# Substitutions at the interface of a minibinder and archaeal thioredoxin reductase

The starting design is a 67-residue minibinder that lays two helices against TrxB, an archaeal thioredoxin reductase.

Target sequence: MAEEYDVLVIGGGPAGLSASIYTSRAELDTLVLDKGDNILEEYDDIENYLGFPEGISGKKLLDNAKRQAKRSGATYLQKEALSIGVEGERYQIETTDQEYVGKGVILATGVQQDKPNVENLEELEGKGVSYCVVCDGPLYKDKKCGILGSKNYAAQEALTLHEYTPNVTIYTNNKQLDITNELEQKINEKDINVDTREIKKVQGKDTIQSLLLKEDEEKTTEIEIDGLFVAVGTSGTLDFARTLGLEIENNAIKVNEDLSTGYPRLYAAGDCTRGNRQISIAVGEGTKAALNLIEELKQKEEHTDWGH

Starting design: SPRPISLKEMQVINAFKNKLKELIRNFREAMRKARGGAERARRIRIFLERLRELVRVYAEMLRKARQ

The two are predicted to dock like this:
């Protein structure tokens, strides 16, 4: 049974936590889903954030922000958001063990993942190599498909792809599958195969044909495949954008000045200003997204929160 | 009066637009690389076949989303 909220905030960095303070103070039931792996925690001394004349560590800054969000009424859960969906007039977020539903969403996850370095992968994008199971999966009914990845995100995408074809294998590319027990049980129940061999090359010219897998130092095996879906690393704002078919420019979601995405009650903060990665800018964007979402949800004149 | 487009319809329409753009881009690239009339004819046939499949699949998805 899905848990329901007014607002789902995806990401527990400065943008997401700032947003959650405002939505909670507007008396909207707010959930922050945070995987808990924020790069800001690697900074021992931040000297350029207003209000801390002697500096503050990234870890302490985030701890303070989380406490402030909770005091404002937000529910904070350390969970990885794996996919976004839609049902009726609500958004759905799947995690490893629970589904959450919200009227509005603020996408505030951090840095995008690097592309995998597999020979001929990029050349076959749009020719059997895809980054969006929800988008392209319907074209692969009963086809032999692979998921490239080794973490919770890859497992979730494999389960989604299995809805269109039973012929799904997760290819970890020389990595150990690193997923929760809950996802592992689901993978096993569907008889989804896992292959940990290194992918040396994706073969095909006009369309994907096969994977060349390393058996050992001197031997390879060729496996025929109709489609390969890339889900490396953890899911993020860009992956959710692809699922919804949002425009992506320069590896970021295209948003309007008010941080709206074109979907009703769906906003993005942080990624739309990639240039500086400044905490103050992220906080401001989170605030701006929240104020506009609040106005949209309440269908009233502008709300202003001066901390009173 | 026309009803508002649902979130699911919006998702299907946006996915179709993005996939169509990708198909057209790949076709233009393939035609620039083609050597000779036989290869060009083959690539046109592949494009038309993929276009028909794309339209068929997404039309069905849109029909389901409107239910």

All structures here are computed, and all effects on binding are predicted from them rather than measured.

In the binder's first helix, L7 nestles among target V86, E89, R90, Y91 and P264, while M10 rests against target Y263 and P264. Binder Q11, N18 and N26 hydrogen-bond to the target backbone, and K19 forms a salt bridge with target D136. The second helix brings V57, Y58 and M61 to the target's helical segment from C135 to L139. Each mutant is compared with the parent sequence, meaning the best design up to that point.

## 1. K19R/L54N

K19R/L54N is predicted to be a neutral change. Binder R19 trades the lysine's salt bridge with target D136 for a hydrogen bond to the backbone of target G126. Binder N54 lies against target L139, which the leucine only grazes. These changes may offset one another, and the parent sequence is retained.

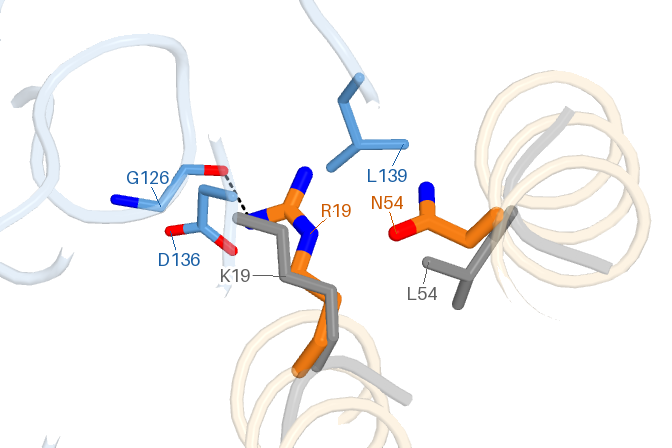
K19R/L54N near target G126, D136 and L139, with old side chains in gray, new ones in orange and target residues in blue. Only one of the repeated predictions is pictured each time, with dashes for its possible hydrogen bonds; the discussion ignores those that don't recur across predictions.

## 2. N26I

Per the model, N26I probably boosts affinity for the target. The asparagine hydrogen-bonds to the backbone of target G126 and touches K127, whereas isoleucine packs against both loop residues. A nonpolar side chain plausibly suits the glycine and the lysine's aliphatic stem, and it costs less to remove from water than an amide. N26I is carried forward.

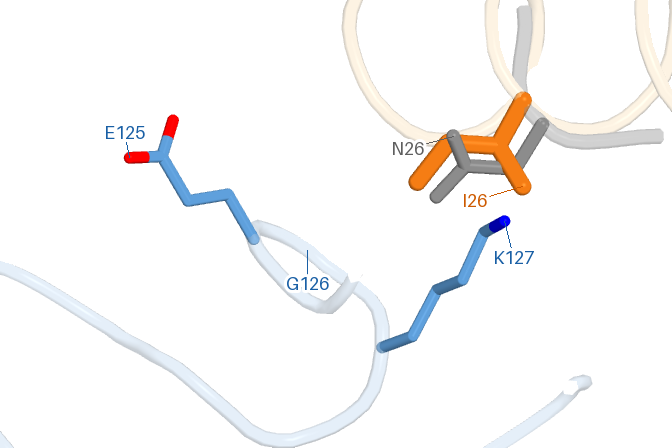
N26I beside target E125, G126 and K127.

## 3. R43A

R43A is expected to make binding stronger. The arginine, in the second helix, only brushes target D206 and lies near the like-charged target K205 in the starting design. Alanine makes no lasting contact, so relief of repulsion is a reasonable explanation. Binder N18 also gains a hydrogen bond to the backbone of target L246, and binder R50 settles against target K127. R43A joins the parent sequence.

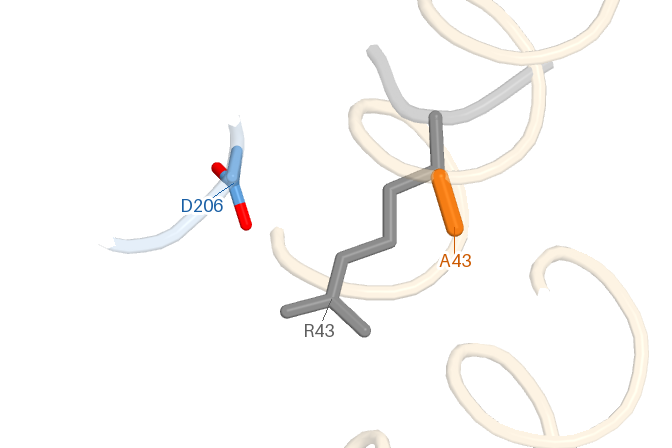
R43A beside target D206.

## 4. R42A/V57F

In mutant R42A/V57F, predicted binding is greatly diminished. Alanine removes the salt bridge between binder R42 and target D206, while phenylalanine meets the same target residues as valine, P138 and L139. Lost charge pairing, added bulk or both could be responsible, and this mutant alone cannot separate them. Neither substitution is kept.

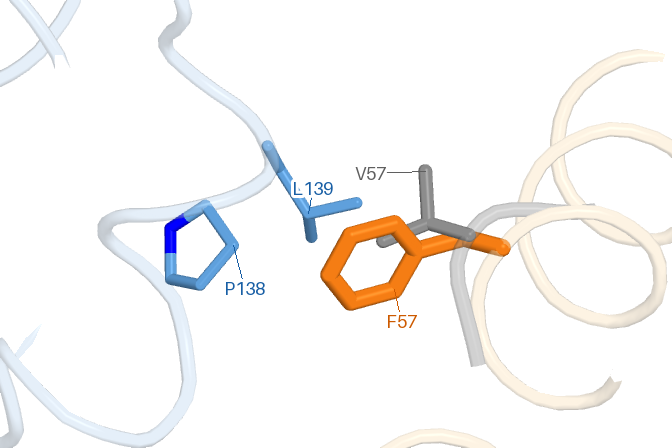
V57F beside target P138 and L139.

## 5. L7I

L7I is probably neutral for computed binding. Isoleucine keeps the contacts with target V86, E89, Y91 and P264 and exchanges R90 for Y263, suggesting that this patch accepts either isomer. The bond from binder N18 to target L246 disappears without evident cost. The parent sequence keeps leucine.

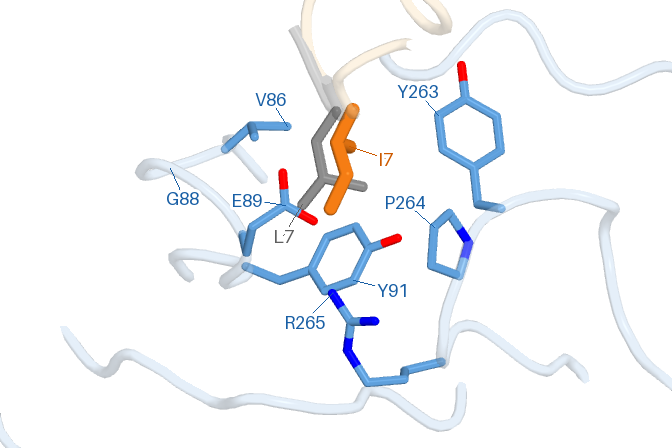
L7I among target V86, E89, Y91, Y263 and P264.

## 6. L7T/Q11Y

According to the model, L7T/Q11Y sharply lowers affinity. Binder T7 hydrogen-bonds to target E89 but loses the leucine's packing with R90 and P264. Binder Y11 lies against target L244 and Y263 without the glutamine's hydrogen bonds to T243 and Y263. Poorer nonpolar coverage and lost polar anchoring may both contribute, and the pair is set aside.

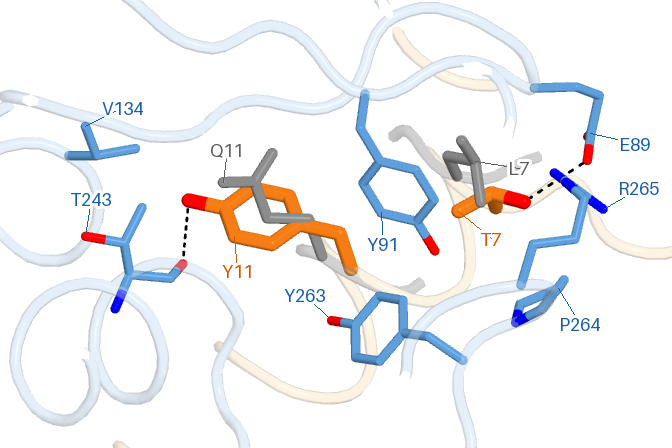
L7T/Q11Y with target E89, Y91, T243, Y263 and P264.

## 7. V57F

V57F alone makes predicted binding much weaker. The ring still touches target P138 and L139, but binder R50 loses its contacts with target K127 and D206, and binder N18 its bond to target L246. The bulkier side chain may prop the helix away from the surface. V57F is not kept, and it could by itself account for the result of R42A/V57F, leaving the importance of binder R42 unresolved.

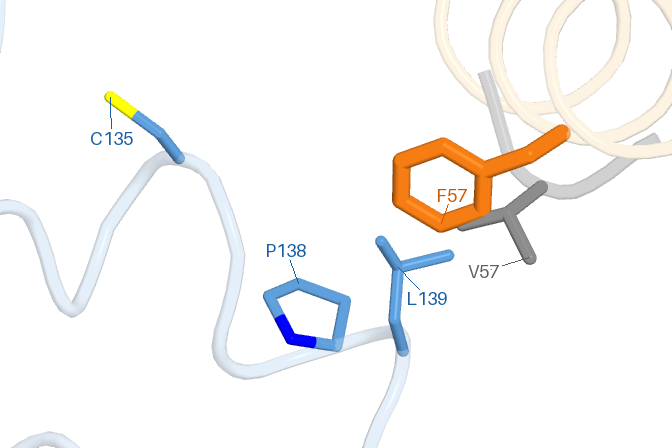
V57F with target C135, P138 and L139.

## 8. Q11L/E53K

In mutant Q11L/E53K, modelled binding is preserved. Binder L11 touches target V86 but gives up the glutamine's hydrogen bonds. Binder K53 packs against target L139 and bonds to its backbone, where glutamate scarcely reaches, and binder R50 gains a hydrogen bond to target T207. A loss at one position may balance a gain at the other, or both may be neutral. The parent sequence stands.

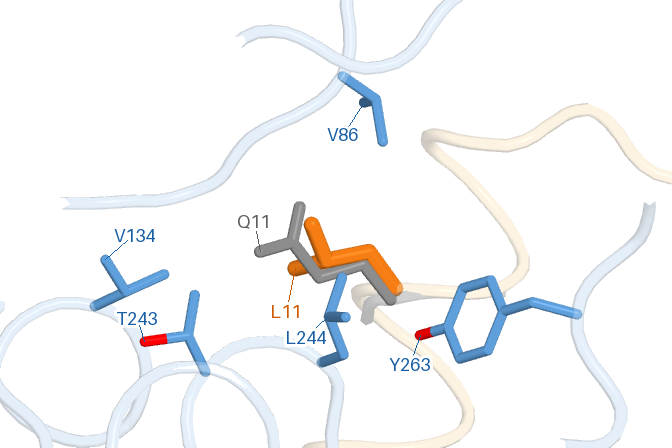
Q11L among target V86, T243, L244 and Y263.

## 9. L7V/N18F

L7V/N18F is predicted to give a worse binder. Binder V7 reaches the same target residues as the tolerated isoleucine, though with less bulk. Binder F18 finds no stable partner, forfeiting the asparagine's hydrogen bonds to the backbone of target G245 and L246. That loss is a plausible cause, but the smaller valine may share responsibility. Neither is adopted.

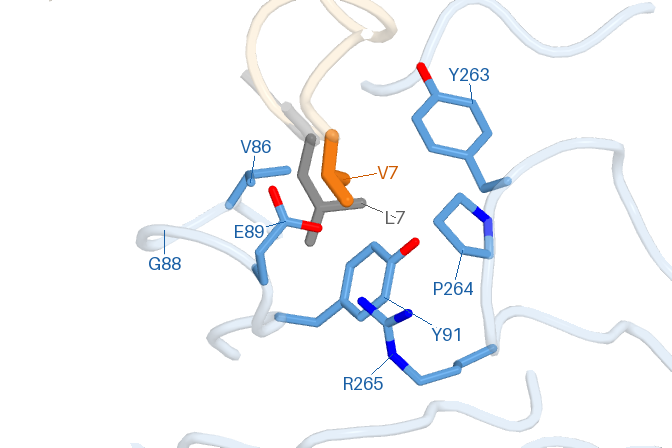
L7V among target V86, E89, Y91, Y263 and P264.

## 10. N18R/V57L

Per the model, N18R/V57L probably lowers affinity by a wide margin. Binder R18 still touches target G245, but loses the backbone hydrogen bonds and brings positive charge near target R242. Binder L57 contacts target P138 and L139 as valine does. Repulsion and crowding are both candidate causes, and the parent sequence is unchanged.

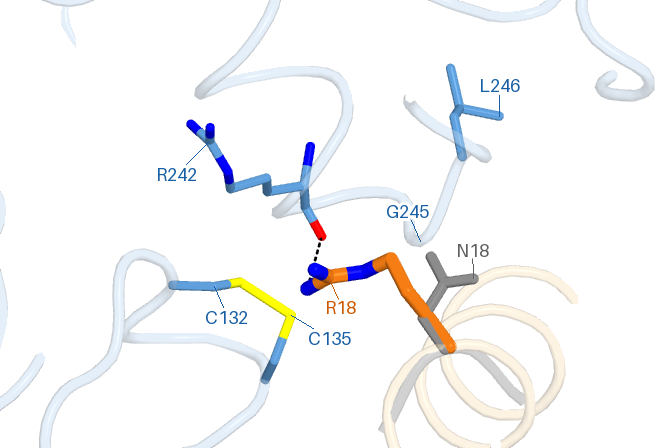
N18R near target R242, G245 and L246.

## 11. V57I

V57I is computed to make binding weaker. Isoleucine preserves the packing with target P138 and L139, and binder E53 gains contact with L139, so the contacts do not explain the decline. By inference, the site may be too snug for even an extra methylene group. Valine stays.

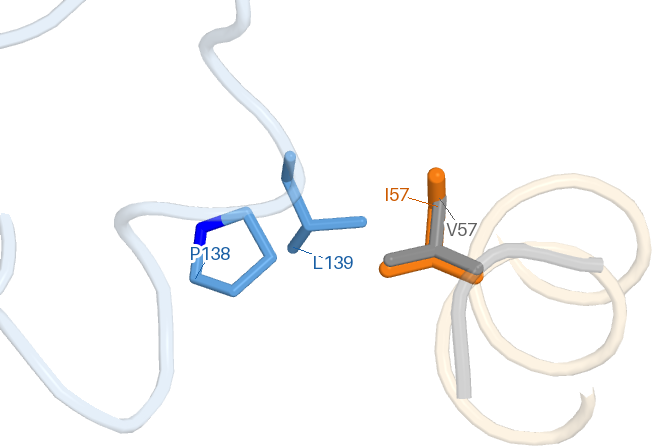
V57I beside target P138 and L139.

## 12. P4R

Mutant P4R leaves predicted binding about the same. The proline, in the binder's N-terminal loop, has no persistent contact, and arginine only skims target E89. So fleeting an encounter between opposite charges probably contributes little in water. P4R is not carried forward.

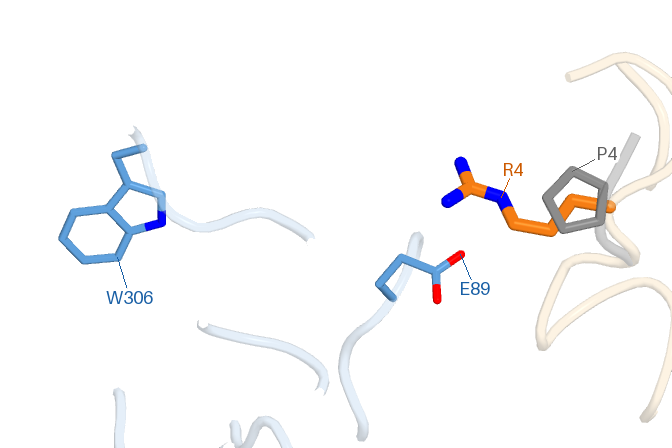
P4R with target E89 and W306.

## 13. V57W

V57W is expected to give a far worse binder. Tryptophan retains target L139 but loses P138, while binder K19 shifts toward target C135 and binder R50 leaves target K127. Alongside the isoleucine and phenylalanine mutants, this suggests a size limit at position 57, with aromatic rings penalized most. The substitution is discarded.

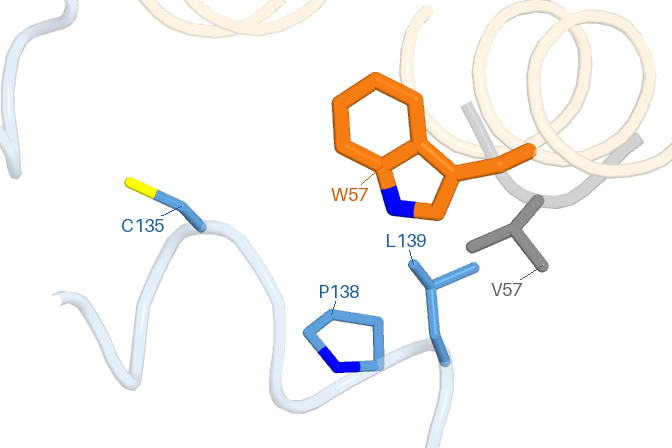
V57W with target C135, P138 and L139.

## 14. M10I

The model indicates that M10I lowers affinity. Both side chains rest on target Y263 and P264, so the local contacts offer no clear reason, although the binder's N18 and R50 lose their respective contacts with target L246 and K127. Flexible methionine may follow the target's rings better than β-branched isoleucine does. Methionine is retained.

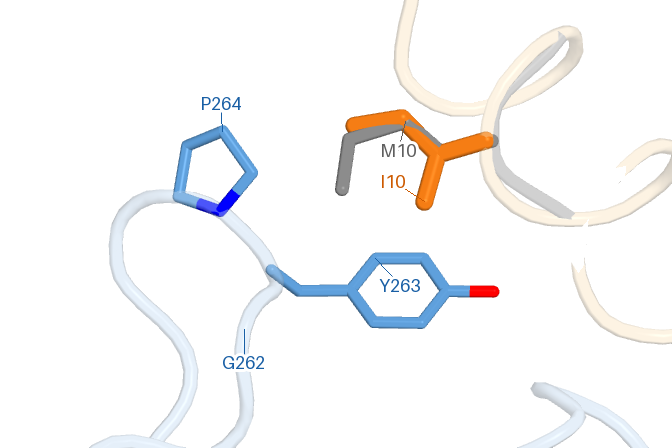
M10I beside target G262, Y263 and P264.

## 15. E53K/L62W

E53K/L62W makes predicted binding stronger. Binder K53 again replaces a marginal contact with packing and a backbone hydrogen bond at target L139, and binder R50 again bonds to target T207. Neither leucine nor tryptophan at binder position 62 engages the target consistently. The visible gains thus centre on the lysine, but it is never tested alone, and an indirect effect of tryptophan remains possible. Both are carried forward.

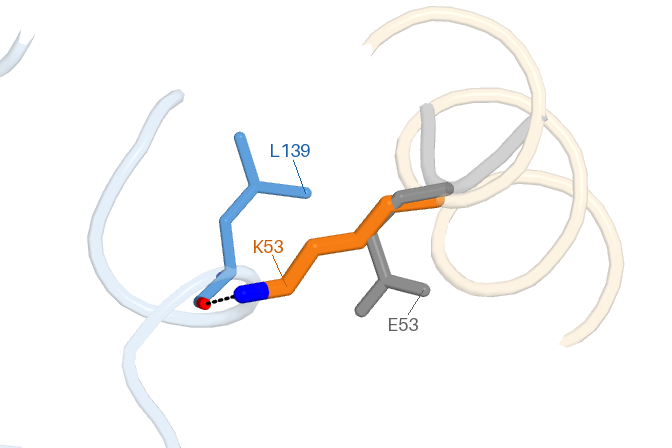
E53K beside target L139.

## What the predictions favor

The best design carries N26I/R43A/E53K/L62W. It is predicted to bind far better than the starting design, and its interface is modelled with confidence.

Final design: SPRPISLKEMQVINAFKNKLKELIRIFREAMRKARGGAERARAIRIFLERLRKLVRVYAEMWRKARQ

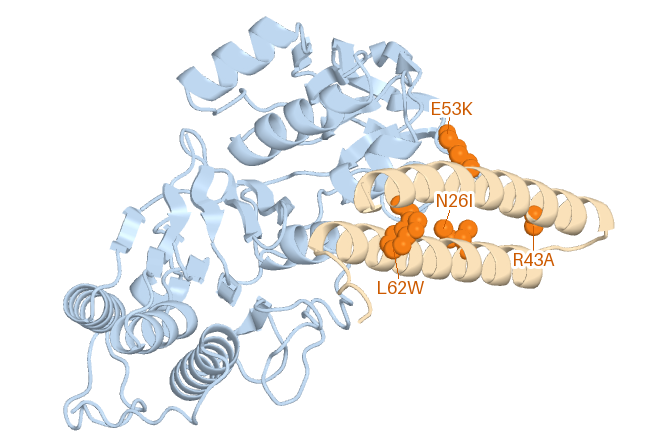
The final complex, with the target in pale blue, the binder in pale orange and the side chains that differ from the start as orange spheres.

On the binder's first helix, the predictions favor leucine or isoleucine at position 7, against target V86, Y91 and P264, and methionine at position 10, against target Y263 and P264. Isoleucine is preferred to asparagine at position 26, beside target G126 and K127. The best design also keeps the amides Q11 and N18, which bond to the target backbone between T243 and L246, and K19, which pairs with target D136. These three are changed only in double mutants, and replacements at 11 and 19 can be tolerated.

On the second helix, the clearest preference is for a compact valine at position 57, against target P138 and L139. Alanine is favored over arginine at position 43, and K53, which reaches target L139, is favored in combination with W62. Binder R42 and R50 supply polar contacts to the target loop containing D206 and T207, although their individual worth is not established.

The predictions argue against enlarging binder position 57, especially with an aromatic ring, and against isoleucine at position 10. More tentatively, they disfavor a small or polar residue at position 7, aromatic replacements for the amides at 11 and 18, and positive charge close to target K205 or R242.